Biochemist: The target is a chloramphenicol acetyltransferase from FCB group bacteria, and the binder is a nanobody.

Target sequence: MKKIEFGSVHRKKHFDFFNGMNHPHFNITANIEITAFVKYVKASELPLTFSLVYLLSKTANDIPEFRWRIRNGSIIEHESVHPSFTVPTDEADVFSFCTVDHAEKASDFIKRAQKVKEDMKKNPSMEDEPGRDDFLFMSAIPWISFTGIQHAMSYHPHDSVPRISWGRFFGQSGATLMPLSVQAHHALVDGWHMGQFFQTFEEMAKNPSAYLQ

Starting nanobody: QVQLVESGGGLVQAGGSLRLSCAASRYLSRMVVMAWFRRAPGKEREFVAAIIAASDFTYYADSVKGRFTISRDHAKNTVSLQMNSLRPEDTAVYYCAIMAGMFIPPEEKFYGYWGQGTRVTVSA

Backbone model:
């Protein structure tokens, strides 16, 4: 973890402007084609949710600004940020959650996620470490193919943990689409970083064999 | 294991107030929704109010909006329901519940952990 010093007056002014807003968070929601991803995961017998969370986590971890957090009016950068995400349970509508350390390889991440899920079955917990902010908060919304979504966010102090959500997959013109929502603190992340997120994730979803090793 | 313990129930005259509290046995993740449900005699359990732990965003059933306030104490890991202007139809057993998520569904089926309940009786 390191403190970020601004490299330009413009970047500092951008930070100060948005960090001073009452509602500094913004959201981009788009449909992402995941046809190749779903086919590959099914053919490879990979767990769908863990594979999806890995690709989202890798996308965020590859963009420094998604690893940035606001602490005491300053920016810190984590070396890694870790998905904390909802998982379905044996009861059809009930979710639990897993917090799983990000890994460089998909296979390592999936093994960790499976172990965390097994441990949660034996000793269920809804606990988290107080004050920890190196998360990516992720959830499925499997009941709706949403076209827009906005997360409620804490504003005092401002919550700088990104929120990533996906909706019910749906078919269109022979393709499988997934609604994807990313919400972030605008003092840290701008439209360029959001563009990088969606484009990078879509590239991975179109080429799953290259990224799910 | 998370255990939820409600307190603050009792007998009160119509127009009065009560404050319910729900204590969790362990510090809860910001990835939870904390809610109050109630069951009136002879009826099914119904949603009353909820709060998202990550944001303190609140949502209320129409029947209690403006009269009830849900809040939580971050330091004590508790959620409270301030009930004002109570009516006889508010008579019920009130249950605290939690689920994993970042959105508030009103249906009880989404909540995986429940307290034992506390009785509220509002006399005419």

How does it sit?

Structural biologist: The structures and binding changes here are all computed, not measured. Numbering runs sequentially along each chain, without an antibody scheme. In CDR1, R30 and M31 lie against target F137. CDR2 meets target A152 and M153, while CDR3 reaches target F97, F137, I141 and W143 and forms a salt bridge from K109 to target D93.

Biochemist: The first candidate has Y27→F in CDR1 and G101→P in CDR3. Y27 rests on target P130, and G101 grazes target T86. Could the pair boost binding?

Structural biologist: No, predicted binding falls sharply, so the starting design stays. No reliable pose emerges. Proline may restrict a backbone that needs glycine's freedom, but the lost tyrosine hydroxyl could also matter.

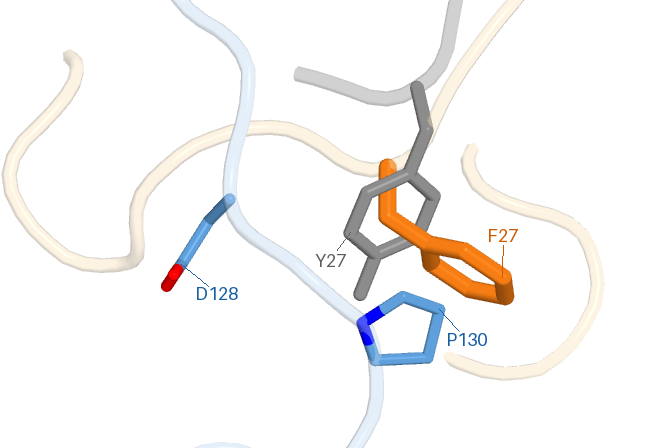
Y27→F near target D128 and P130, with the old side chain gray, the new one orange and target residues blue. Throughout, dashed lines are the polar contacts of just the one model drawn; the discussion ignores those that don't recur across predictions.

Biochemist: F103 in CDR3 contacts target I141, I149 and H151. Is F103→H favourable or unfavourable?

Structural biologist: Unfavourable, by prediction. The binder cannot be placed with confidence, but a polar imidazole plausibly suits those two isoleucines less well than a hydrophobic side chain does.

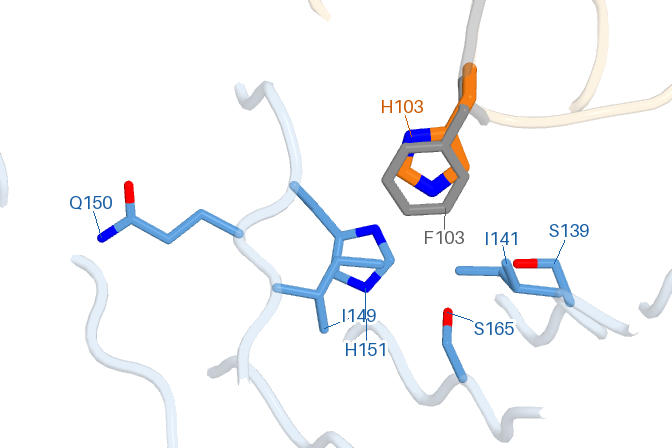
F103→H among target I141, I149 and H151.

Biochemist: P105, also in CDR3, has no consistent target contact. Should P105→F bind worse than the best design so far?

Structural biologist: No, it is predicted to bind better, and it is kept. F105 lies against target W143, probably adding aromatic packing where proline offered none. Binder S29 loses its hydrogen bond to target D128, apparently an affordable cost.

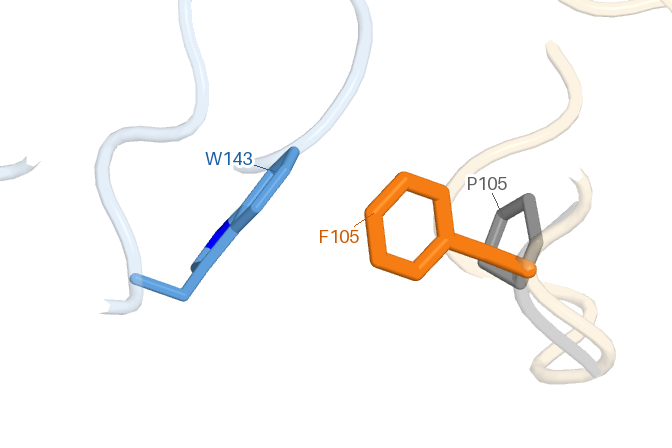
P105→F beside target W143.

Biochemist: Next come R30→W and F103→M. R30 now touches target F137 and hydrogen-bonds to the backbone of target R132; F103 still meets target I141, I149 and H151. Does the pair gain affinity?

Structural biologist: Yes, predicted affinity improves, and both carry forward. W30 settles against target F135 and F137, while M103 only skims the old partners of F103, and binder R26 loses its salt bridge to target E127. An indole on two phenylalanines is an attractive explanation, but neither mutation is tested alone.

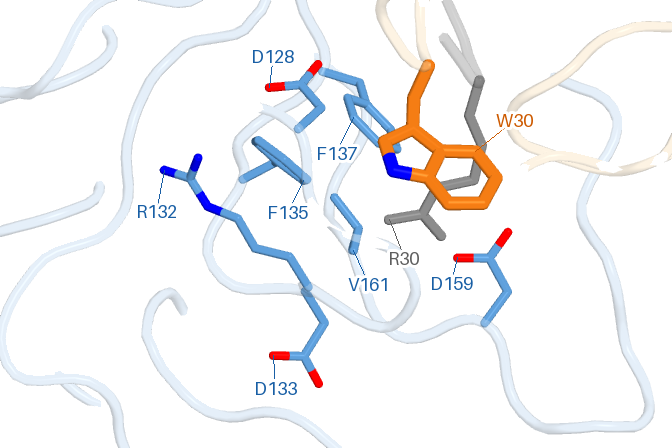
R30→W with target R132, F135 and F137.

Biochemist: A54 in CDR2 touches target F137, and its backbone hydrogen-bonds to target R163. Does A54→F make a better or a worse binder?

Structural biologist: A much worse one, as modelled. F54 contacts both residues, and binder M31 gains target F85, so the contacts don't explain the drop. The ring may simply be too bulky here.

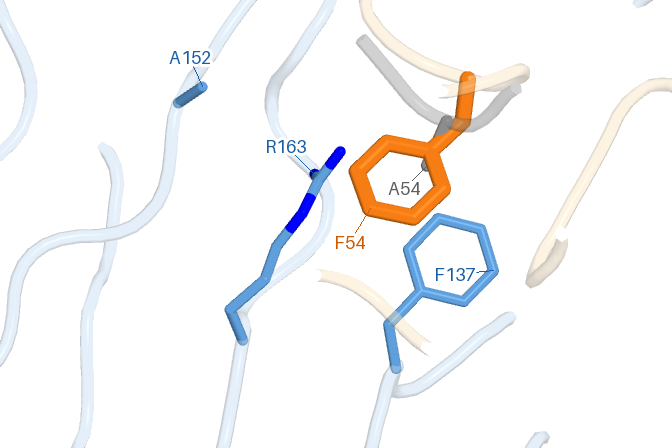
A54→F near target F137, A152 and R163.

Biochemist: In CDR1, R26 now brushes target N123 and P124, and M31 sits against target S84 and F137. Are R26→H and M31→Y together predicted to strengthen or weaken binding?

Structural biologist: To weaken it greatly, with no trustworthy pose to inspect. A rigid tyrosine may not fit where flexible methionine does, though the histidine could share the blame.

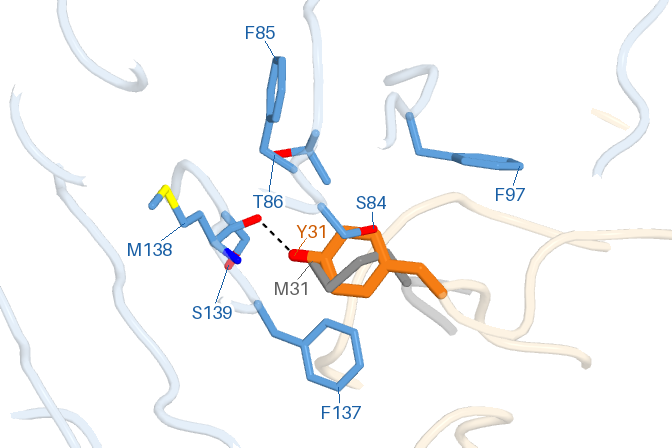
M31→Y among target S84, F85, F97 and F137.

Biochemist: S29 lies against target F97 and M126, and K109 pairs with target D93. Could S29→W with K109→N boost binding?

Structural biologist: No, a large loss is expected. W29 hardly reaches target M126 and no longer engages F97, while N109 offers D93 a hydrogen bond in place of a salt bridge. Excess bulk and lost charge may both contribute.

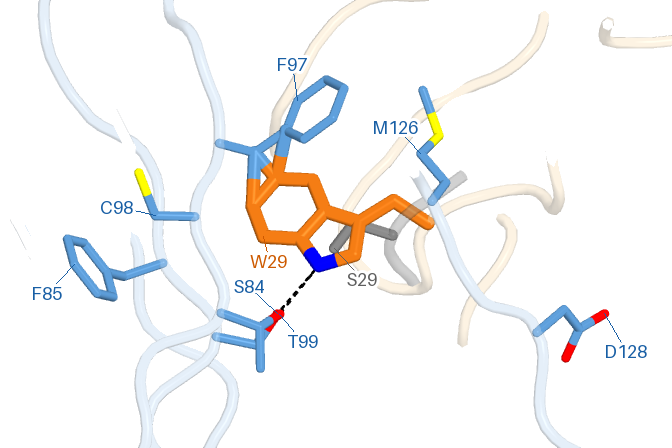
S29→W near target F97, M126 and D128.

Biochemist: F57 in CDR2 rests on target A152, and F110 in CDR3 on target D93 and W143. Is F57→R with F110→H favourable or unfavourable?

Structural biologist: Unfavourable in the prediction, and the nanobody sits differently. R57 meets target M126 and forms a salt bridge with D128, but lies near the like charge of target R132. H110 moves to target P157. Replacing both phenylalanines with polar residues may remove support for the earlier pose.

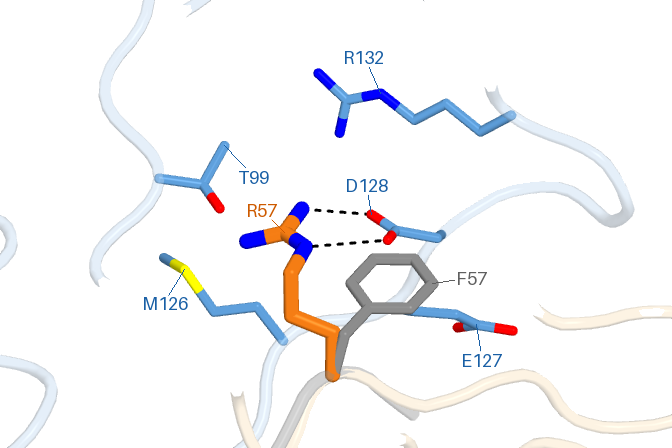
F57→R near target M126, D128 and R132, with the old binder laid onto the new pose.

Biochemist: Y27 now just grazes target M126, while S29 contacts target F97 and M126. Should a candidate with Y27→R and S29→F bind worse than the best design so far?

Structural biologist: Yes, it is computed to be worse. R27 reaches target E127, F29 keeps serine's partners, and binder M103 gains target I149. Those contacts give no clear reason for the loss.

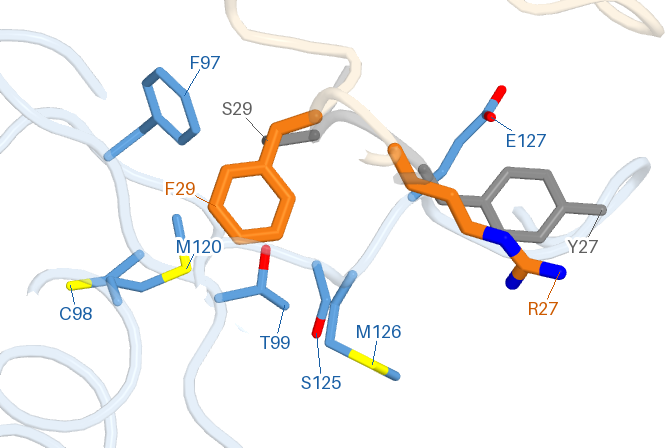
S29→F and Y27→R with target F97, M126 and E127.

Biochemist: In CDR3, A100 nestles against target F95, S96 and F97, and G101 lightly touches target T86. Do A100→Q and G101→H bring a gain in affinity?

Structural biologist: No, predicted affinity drops steeply. Q100 contacts target S96, F97 and M126; H101 contacts target T86, F95 and S139 and hydrogen-bonds to the A140 backbone. Other contacts appear too, but binder M31, V32 and A54 lose target S84, F97 and F137, respectively. The larger residues seem to displace neighbouring packing.

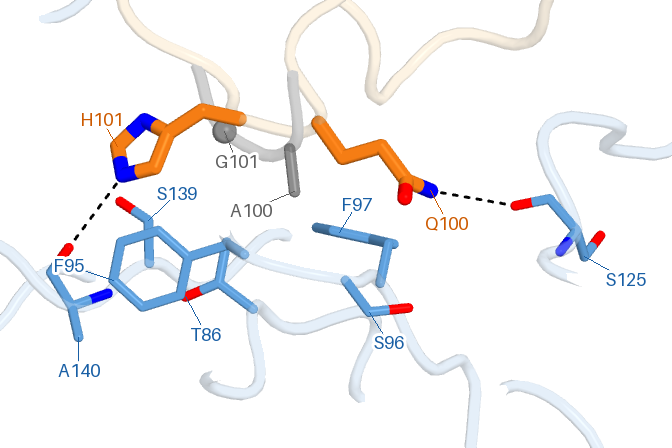
A100→Q and G101→H among target T86, F95, F97 and A140.

Biochemist: K109 still has its salt bridge to target D93. Does K109→G alone make a better or a worse binder?

Structural biologist: A worse one, by prediction. Glycine makes only glancing contact with target A92, D93 and V94. Binder S55 gains a backbone hydrogen bond to target S154, but that apparently cannot replace the charge pair.

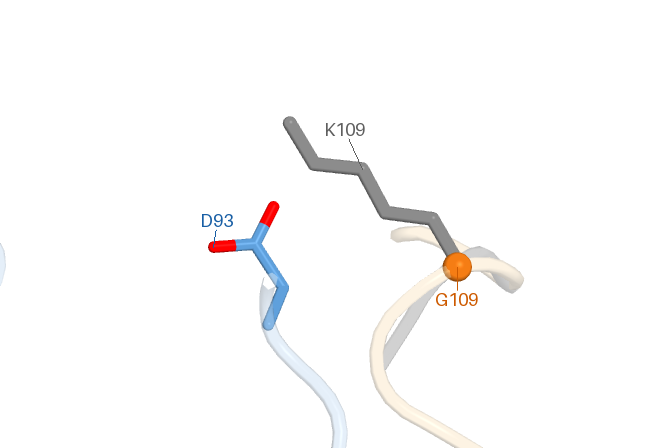
K109→G beside target D93.

Biochemist: R26 skims target N123 and P124, and F110 lies on target D93 and W143. Would R26→Y with F110→L strengthen or weaken binding?

Structural biologist: Neither; predicted binding stays about level, and the pair is not kept. Y26 rests on target P124, binder Y27 settles onto target M126, and L110 retains both partners. Position 110 may need hydrophobic bulk more than a ring, although opposing effects could cancel.

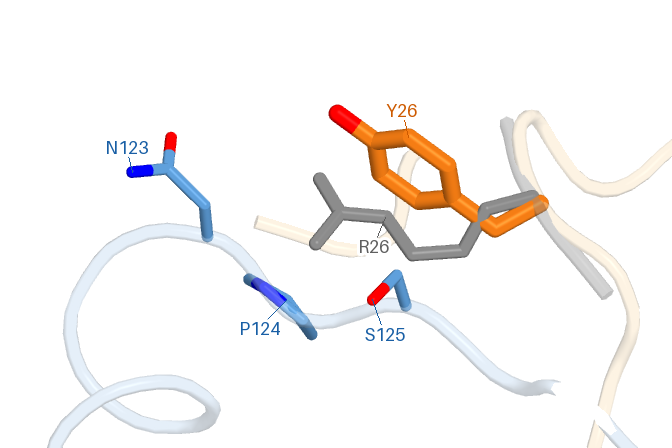
R26→Y near target N123, P124 and S125.

Biochemist: A54 contacts target F137 and bonds through its backbone to target R163, while K109 pairs with target D93. Could A54→V with K109→R boost binding?

Structural biologist: Yes, stronger binding is predicted, and both are kept. V54 preserves alanine's interactions and adds packing against target R163. R109 maintains the salt bridge, and binder R26 gains a hydrogen bond to the target M120 backbone. Valine may fill a space too small for phenylalanine, but the credit cannot be divided between the mutations.

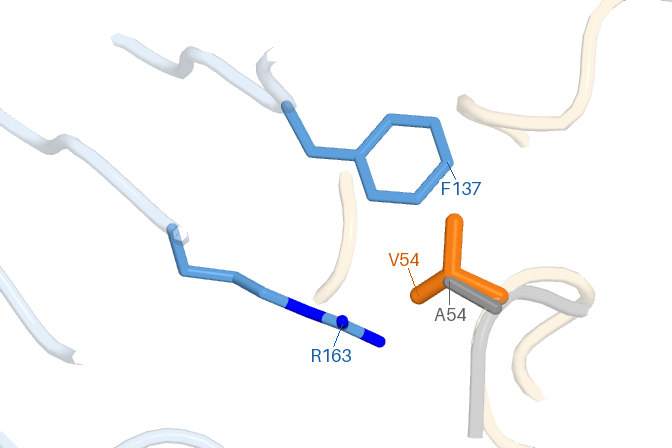
A54→V with target F137 and R163.

Biochemist: M31 touches target S84 and F137, and A100 touches target F95, S96 and F97. Is M31→T with A100→R favourable or unfavourable?

Structural biologist: Strongly unfavourable, as computed, and the pose is uncertain. Arginine may crowd alanine's site and bury a charge among aromatic rings, while threonine may lack methionine's reach.

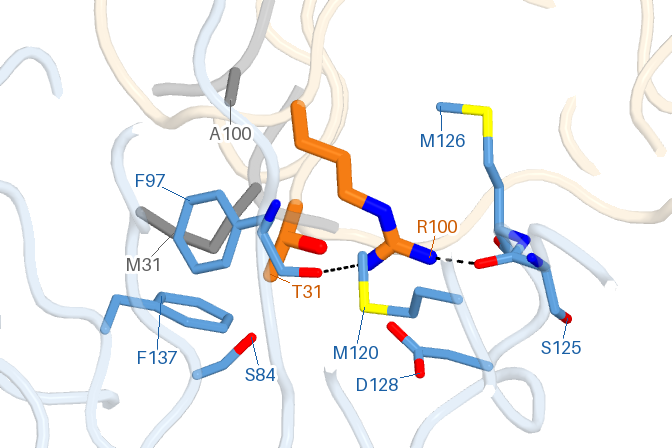
A100→R and M31→T near target S84, F97 and F137.

Biochemist: S29 now rests on target F97. Should S29→R bind worse than the best design so far?

Structural biologist: Yes, weaker binding is expected. R29 leaves target F97 and only brushes D128 and G131. Binder M103 gains target I149 and H151, but W30 loses target F137, V54 loses its packing against target R163, and R26 loses its bond to target M120. A long side chain here seems to unsettle the wider interface.

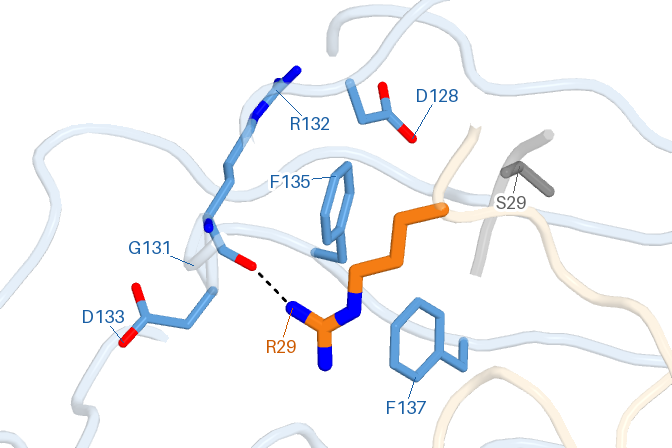
S29→R near target D128, G131 and F137, with the old binder laid onto the new pose.

Biochemist: In CDR2, S55 contacts target M153, and D56 grazes target S154. Do S55→I and D56→I gain affinity?

Structural biologist: No, modelled affinity is far lower. I55 contacts target A152 and M153 and makes a backbone hydrogen bond to S154, but I56 finds no stable partner. Binder V54 loses both interactions with target R163, and F57 leaves target A152. The two branched side chains may shift the loop.

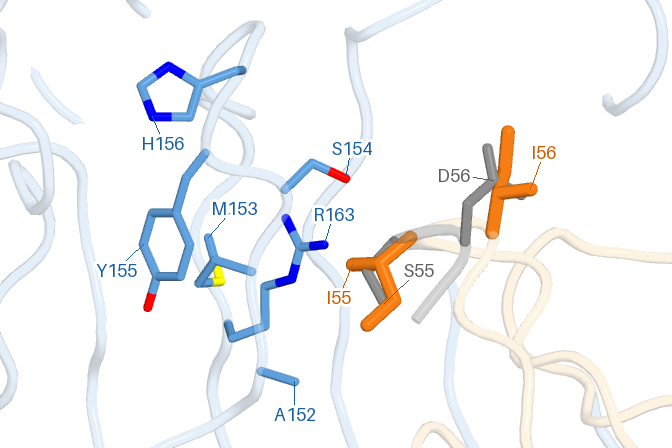
S55→I and D56→I with target A152, M153, S154 and R163.

Biochemist: Which design comes out best overall?

Structural biologist: The one carrying R30→W, A54→V, F103→M, P105→F and K109→R. It is predicted to bind far better than the start, with moderate confidence in its interface.

Final nanobody: QVQLVESGGGLVQAGGSLRLSCAASRYLSWMVVMAWFRRAPGKEREFVAAIIAVSDFTYYADSVKGRFTISRDHAKNTVSLQMNSLRPEDTAVYYCAIMAGMMIFPEERFYGYWGQGTRVTVSA

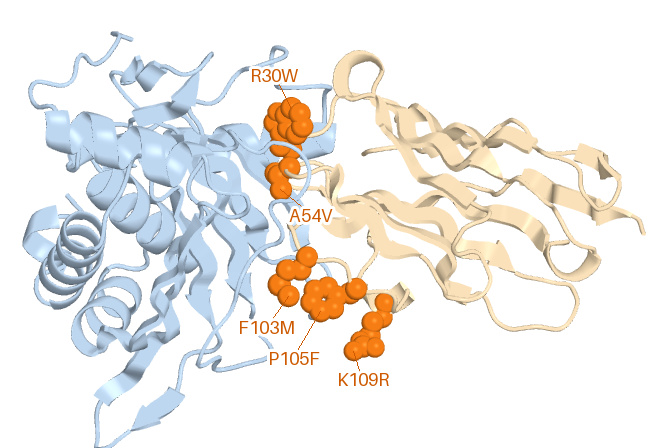
The final complex, with the target pale blue, the binder pale orange and side chains that differ from the start as orange spheres.

Biochemist: What does this target want from a binder?

Structural biologist: The predictions favour hydrophobic cover for its aromatic residues: F105 and a nonpolar residue at 110 against target W143, and W30, M31 and M102 around target F137. They also favour a positive side chain at binder 109 facing target D93. Single mutations support the choices at 105 and 109, whereas W30 rests on a paired change and M102 on contacts alone.

Elsewhere they favour compact binder residues: serine at 29 and alanine at 100 against target F97, glycine at 101, and alanine or valine at 54, with its backbone bonded to target R163. They argue against bulk at those positions, histidine at 103, isoleucines at both 55 and 56, and polar replacements for F57 and F110 together. Added contacts are no guarantee of better predicted binding, especially when neighbouring residues lose theirs.